# Substitutions in an antibody Fv directed at a DUF1858 domain-containing protein

The target was a bacterial DUF1858 domain-containing protein: MITKDTPVEEILQKYDVLIYFLENGVSPFSCAGAFPQSLGKLLEIKKVKDPDAFIDGLNKLIEESTR

The starting Fv, numbered sequentially along each chain, was: VH: EVQLVESGGGLVQPGGSLRLSCAASGFTSNMYITNWVRQAPGKGLEWVGEILVVRDYETTHYAESVKGRFTISRDDSKNSLYLQMNSLKTEDTAVYYCARKDMVLMTPNGDSENEFPWGQGTTVTVSS VL: DIVMTQTPLSLSVTPGQPASISCKSSQSLLNDFGFWGLNWVLQKPGQSPQRLIYEVSKRDSGVPDRFSGSGSGTDFTLKISRVEAEDVGVYYCMQEFNPLTFGQGTKLEIK

Structure prediction before any mutation:
Amino acid sequence: MITKDTPVEEILQKYDVLIYFLENGVSPFSCAGAFPQSLGKLLEIKKVKDPDAFIDGLNKLIEESTR
Amino acid sequence: EVQLVESGGGLVQPGGSLRLSCAASGFTSNMYITNWVRQAPGKGLEWVGEILVVRDYETTHYAESVKGRFTISRDDSKNSLYLQMNSLKTEDTAVYYCARKDMVLMTPNGDSENEFPWGQGTTVTVSS
Amino acid sequence: DIVMTQTPLSLSVTPGQPASISCKSSQSLLNDFGFWGLNWVLQKPGQSPQRLIYEVSKRDSGVPDRFSGSGSGTDFTLKISRVEAEDVGVYYCMQEFNPLTFGQGTKLEIK
């Protein structure tokens, strides 16, 4: 289960969810590589209005892909 | 010990085509950016294009000078990337390098495999 | 694209003396994650380019501590405290944001 404390690199290494990040306007990359901190920190830096909704949608997508 | 090896360079006439290869070994990440960079004789370094790979997702970008003529692709079964060069011009004469950066987490003790290796290069000569 | 401007383009240095190379970018090299995308790359004669310094001031493995990088914003400097014969080559500053762009290069020679 993904939480605000989950490292972004771990999420992207484990799950095929990059498109979800991009479609929600939350690119986890800048040219220097993947964001090296927690999902919660990324959502803060990108000024996401509803971080919990982002995380819930992400977990729903992961559950649907792993059954 | 990571390694990149370019190959496929040669002599070609203007308007011709070549496919360069960038073979990777020793890399363990499925998230990386690989750049193609070229160096004309006696000149500096010029970016040609890139491929960002994240698991099964990929995206490519190209310099304006090569857009529409060059295409980057990958073959995971051979741990290789390709630069397909079409409609070659004399201005494309250069040594072509690939350079790869993996996306990795810093370890808790601050030591990381933050490497940005370059290959040895392969020479492309476009001349009649 | 981010333009990188290097000075000087050529340096001739007596062994054991210091050298300094300046690099200026057309825009800030601080990304939105708090990392600096400024690198220094050395191309020794007859060899491929190899990274020397990343994130402004961090030396790659095996790089002698006589090499130091500094700077912030758009202004960056590479210093060699005591030039040795093995330091000969062309030094490029490079920014890692898409697309990669390079300074013109600084050729370092021993006189």

All structures and changes in binding described here were computed, and none was measured.

1. With heavy-chain D56S + light-chain F33Y, predicted affinity rose above that of the starting design. In CDR-H2, D56 had placed a negative charge beside target D16. Serine hydrogen-bonded to that aspartate instead, and heavy-chain R55 gained a salt bridge to it. In CDR-L1, tyrosine kept most of the phenylalanine's packing, including target F29, F35 and L42, and added a hydrogen bond to the backbone of target S27. Their contributions could not be separated, and both were carried forward in the running best.

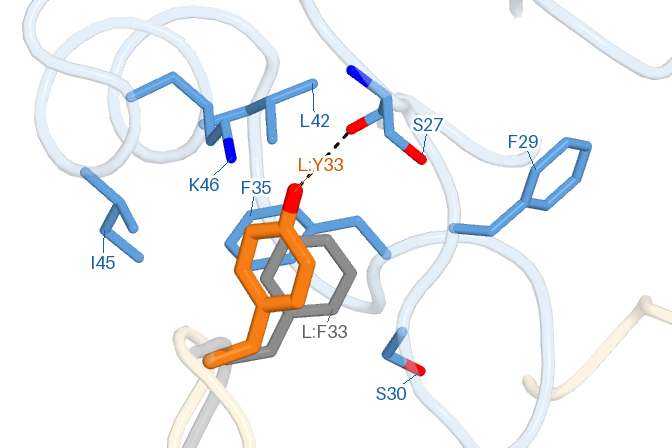
Light-chain F33Y, with the old side chain gray, the new one orange, and target residues including S27, F29, F35 and L42 blue. These views use one predicted model apiece and draw its polar contacts as dashes; the discussion ignores those that don't recur across predictions.

2. Heavy-chain S112Y was predicted to bind better than the running best and was kept. The CDR-H3 serine had made no lasting contact, and tyrosine only grazed target A32. Some packing on target A32 and I45 was lost elsewhere, so the contacts did not explain the gain.

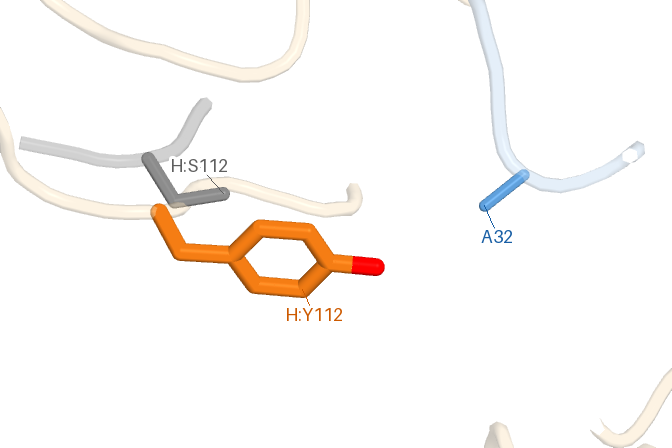
Heavy-chain S112Y beside target A32.

3. Computed binding went down sharply with heavy-chain M103D. This CDR-H3 methionine had rested against target F29 and G33 and made a backbone-to-backbone hydrogen bond with target A34. The candidate could not be placed reliably on the target, plausibly because a carboxylate is costly to bury against a nonpolar surface.

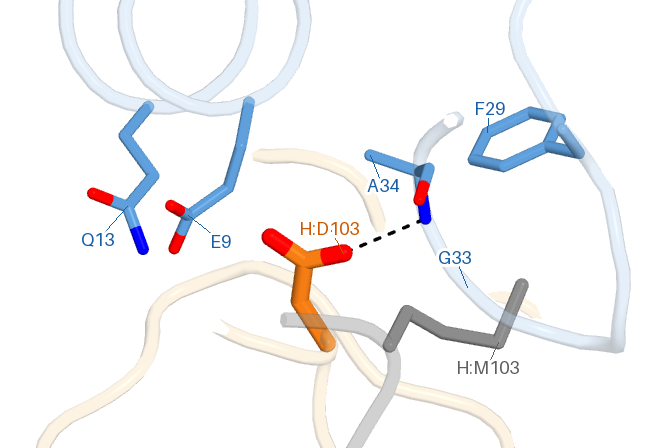
Heavy-chain M103D with target F29, G33 and A34.

4. Heavy-chain V104F was strongly disfavored by the calculation. Valine had lain against target Q13, whereas phenylalanine met target E9 and P36, and heavy-chain M103 lost its backbone bond to target A34. The larger ring probably pushed CDR-H3 out of position.

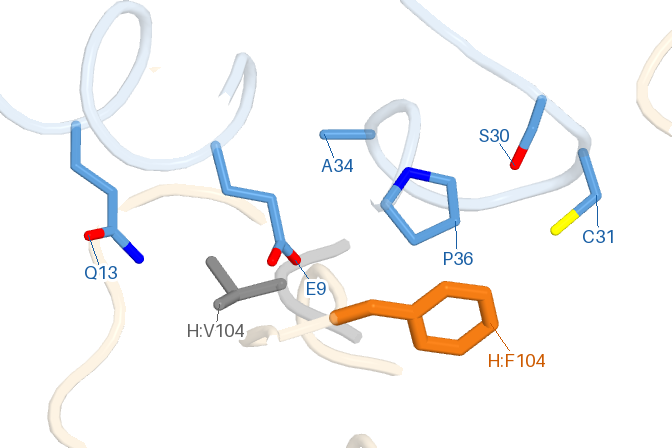
Heavy-chain V104F with target E9, Q13, A34 and P36.

5. Predicted affinity fell with heavy-chain L52Y. The CDR-H2 leucine had lightly touched target F29, but tyrosine found no stable contact. Its polar hydroxyl may have been hard to accommodate there.

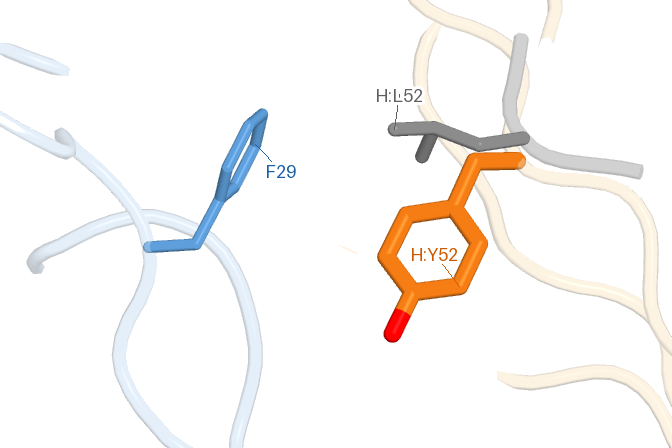
Heavy-chain L52Y beside target F29.

6. Light-chain E96S was superior by the score and joined the running best. Both residues at this CDR-L3 position only brushed target C31. Elsewhere, packing was gained on target F29, A32 and I45, while light-chain F35 lost contact with target S30. Removing the glutamate's bulk or charge may have let neighboring loops settle closer.

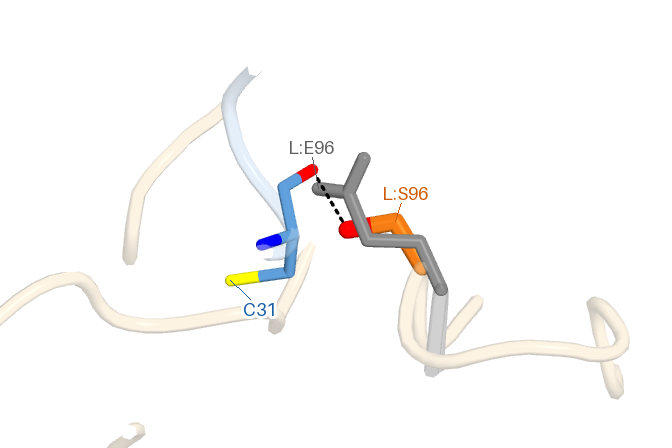
Light-chain E96S beside target C31.

7. The candidate carrying heavy-chain M103I + light-chain D32Q was predicted to bind far worse. No dependable model of the complex emerged. A β-branched isoleucine might have fitted poorly against target F29 and G33, and neutral glutamine could not preserve the aspartate's salt bridge to target K46. Either or both could have been responsible.

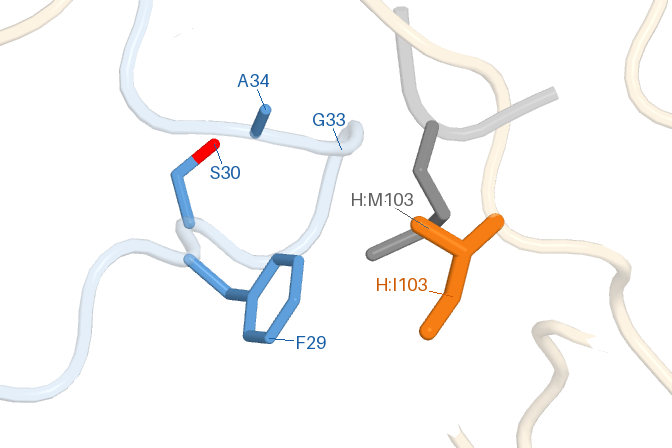
Heavy-chain M103I with target F29, S30, G33 and A34.

8. Computed binding went up with light-chain N31D, which was carried forward. The CDR-L1 asparagine had scarcely reached target S30 and C31. Aspartate packed against both and hydrogen-bonded to the backbone of the latter. A carboxylate is a good acceptor for a backbone NH, which may account for the gain.

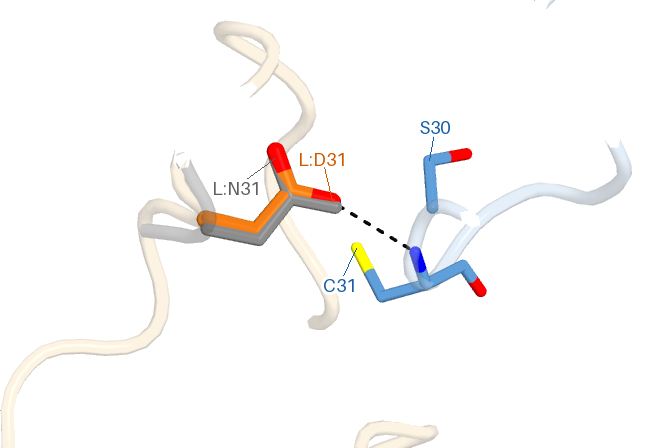
Light-chain N31D with target S30 and C31.

9. Light-chain S96G left predicted affinity about the same, and serine was retained. In the running best, serine now hydrogen-bonded to the backbone of target C31, whereas glycine made only glancing contact. The earlier gain at this position therefore seemed to owe more to removing glutamate than to adding a hydroxyl.

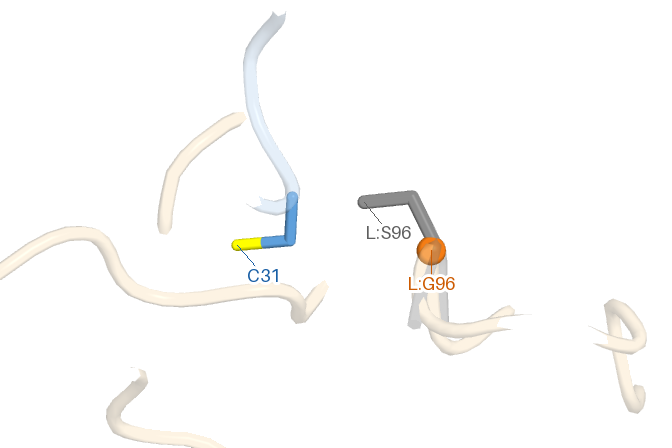
Light-chain S96G beside target C31.

10. Heavy-chain M103L + light-chain W36L was roughly level with the running best by the score and was not adopted. The heavy-chain leucine reproduced methionine's packing on target F29 and G33 and its backbone bond to target A34, suggesting that a similar aliphatic side chain could serve. Light-chain position 36 stayed at the fringe of target C31.

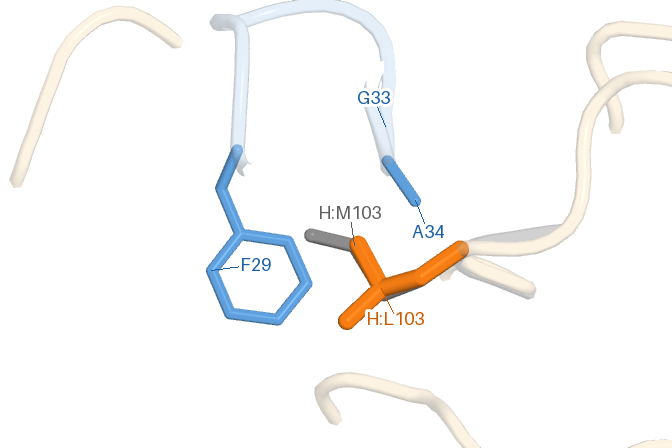
Heavy-chain M103L with target F29, G33 and A34.

11. The calculation disfavored heavy-chain L52Y + Y112N. Faint contacts with target F29 and A32 disappeared, as did the bond from light-chain S96 to target C31. Since L52Y had been unfavorable alone, the effect of Y112N remained uncertain.

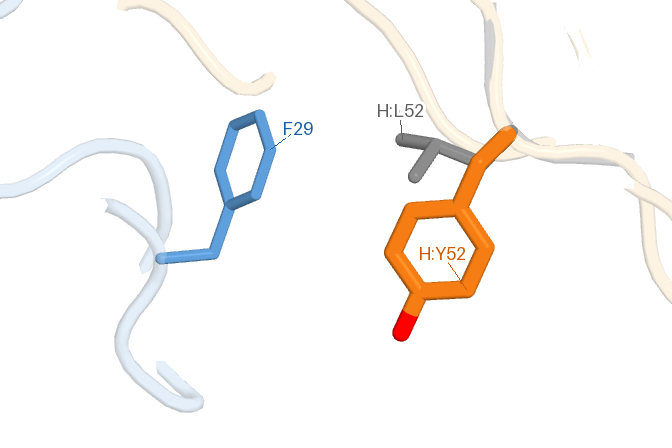
Heavy-chain L52Y, one substitution of the pair, beside target F29.

12. Heavy-chain V54M was inferior by the score. The CDR-H2 valine had contacted target L18, and methionine extended to target L12 and F29 as well. However, heavy-chain M31 lost those same partners, and heavy-chain N30 lost its hydrogen bond to the backbone of target Q13. The longer side chain apparently gained its contacts at the expense of CDR-H1.

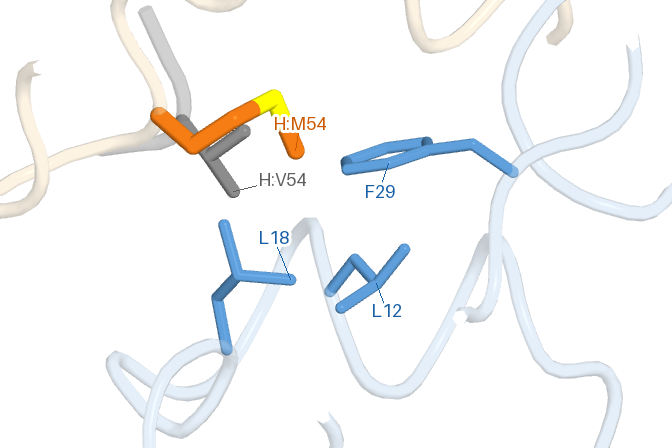
Heavy-chain V54M with target L12, L18 and F29.

13. With heavy-chain V54N, computed binding hardly moved, and valine stayed. Asparagine, close to valine in size, kept the contact with target L18 and added a hydrogen bond to the backbone of target L12. That bond may only have repaid the cost of stripping water from the amide.

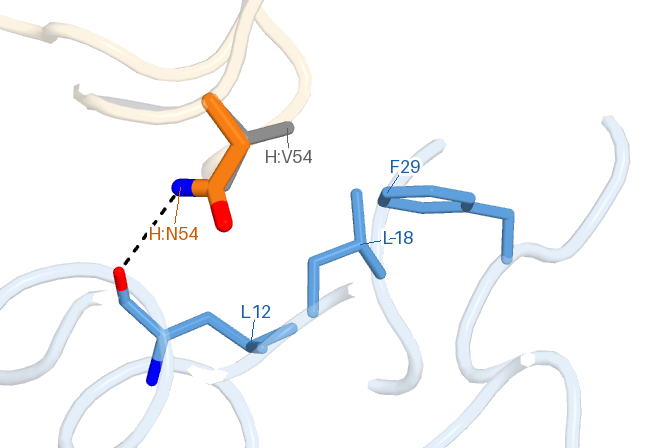
Heavy-chain V54N with target L12, L18 and F29.

14. Predicted affinity fell steeply with heavy-chain M103W. Tryptophan still covered target F29 and G33, but the backbone bond to target A34 was gone. Heavy-chain V104 and L105 also lost contact with target Q13 and A32, respectively. The indole was probably too large for the loop to seat properly.

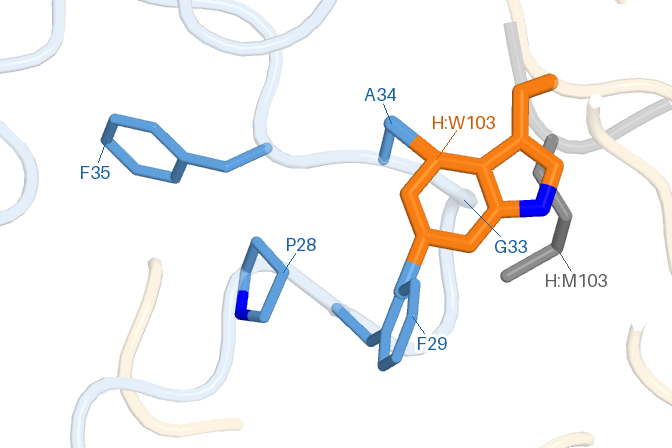
Heavy-chain M103W with target P28, F29, G33, A34 and F35.

15. Light-chain F35Y was predicted to bind about as well as the running best and was not kept. Either ring at this CDR-L1 position lay against target S30, A32 and P36, and the added hydroxyl found no hydrogen-bonding partner on the target.

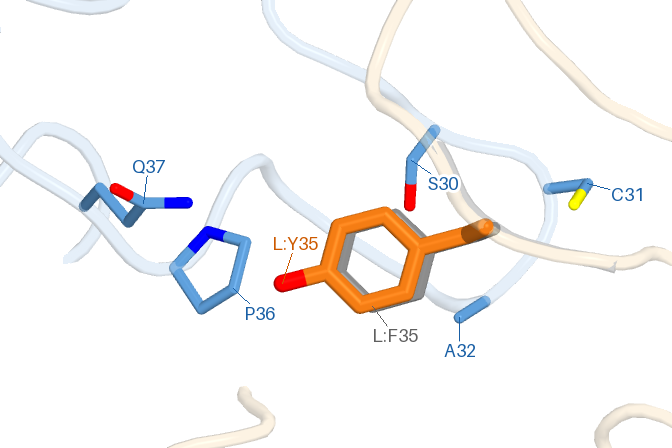
Light-chain F35Y with target S30, A32 and P36.

16. The calculation was essentially indifferent to light-chain E55R, so glutamate remained in CDR-L2. Arginine packed more closely on target A32, and nearby heavy-chain hydrogen bonds rearranged, but light-chain D32 lost its salt bridge to target K46. Gains and losses may have cancelled.

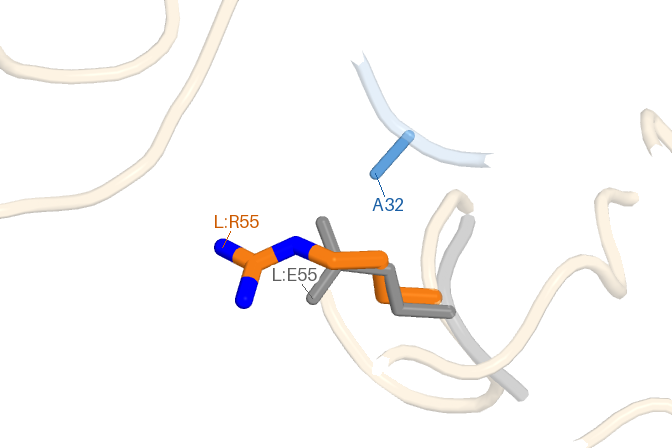
Light-chain E55R beside target A32.

17. Heavy-chain L52F made no clear difference to computed binding and was set aside. Phenylalanine met target F29 more fully than leucine had, while light-chain S96 lost its bond to target C31. Tolerance of this ring suggested that tyrosine's difficulty lay in its hydroxyl.

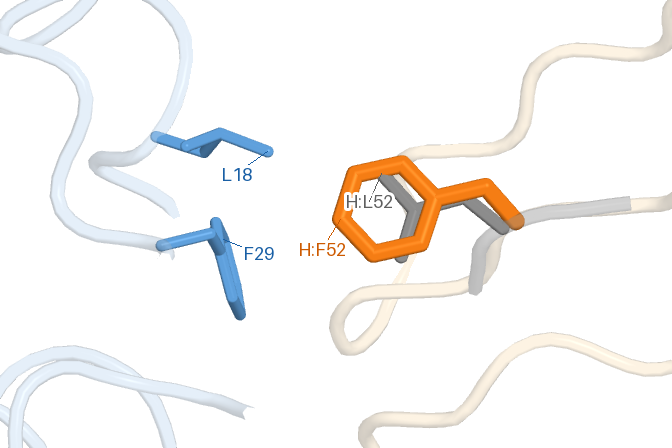
Heavy-chain L52F with target L18 and F29.

18. Computed binding went down with heavy-chain M103L + L105S. Leucine again preserved the contacts of position 103. Serine at 105 kept the backbone bond to target E9 and also bonded to it through its side chain, but gave up the packing on target A32, G33 and P36. That lost nonpolar contact was the likelier cause, although L105S was not tested alone.

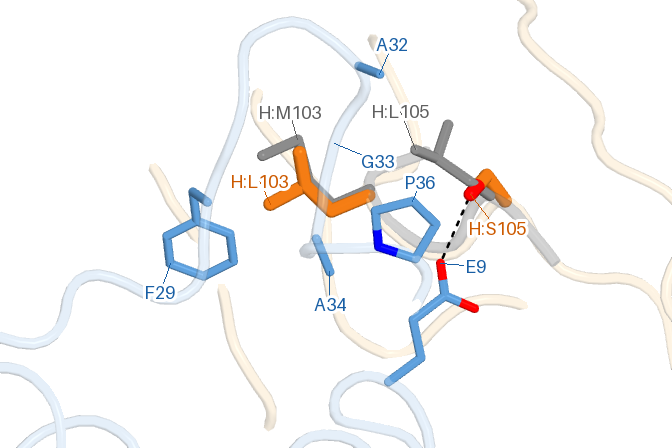
Heavy-chain M103L + L105S with target E9, F29, A32, G33, A34 and P36.

The best design overall was candidate 8, which combined heavy-chain D56S + S112Y with light-chain N31D + F33Y + E96S. It was predicted to bind far better than the start, and its interface was modelled with confidence. Its sequence was: VH: EVQLVESGGGLVQPGGSLRLSCAASGFTSNMYITNWVRQAPGKGLEWVGEILVVRSYETTHYAESVKGRFTISRDDSKNSLYLQMNSLKTEDTAVYYCARKDMVLMTPNGDYENEFPWGQGTTVTVSS VL: DIVMTQTPLSLSVTPGQPASISCKSSQSLLDDYGFWGLNWVLQKPGQSPQRLIYEVSKRDSGVPDRFSGSGSGTDFTLKISRVEAEDVGVYYCMQSFNPLTFGQGTKLEIK

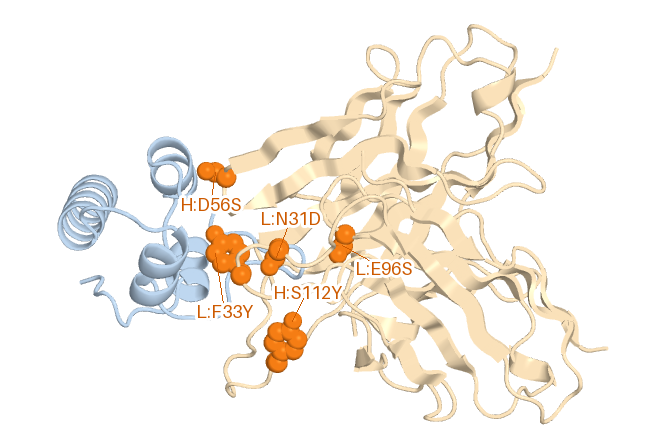
The final complex, with the target pale blue, the binder pale orange, and side chains that differ from the start as orange spheres.

Taken together, the predictions favored a binder that fitted closely around the target loop from S27 to P36, covering its nonpolar surface and hydrogen-bonding to its backbone. CDR-H3 was especially sensitive. The preferred heavy-chain residues were methionine or leucine at 103, against target F29 and G33, a compact valine at 104, and probably a nonpolar residue at 105. Tyrosine was favored over serine at heavy-chain 112, for no evident structural reason.

On the light-chain side, the favored arrangement had aspartate at 31 for the backbone of target C31, aromatic rings at 33 and 35, and a small neutral residue at 96. It also retained light-chain D32 opposite target K46, although that pairing was not tested by a single substitution at 32. Near target D16, it placed heavy-chain R55 and a neutral hydrogen-bonding residue at heavy-chain 56.

The predictions argued against a negative charge or a very large ring at heavy-chain 103, a bulky ring at 104, tyrosine at 52 and a long side chain at 54. Added contacts did not raise predicted affinity when they displaced the backbone hydrogen bonds and packing that already held the loops against the target.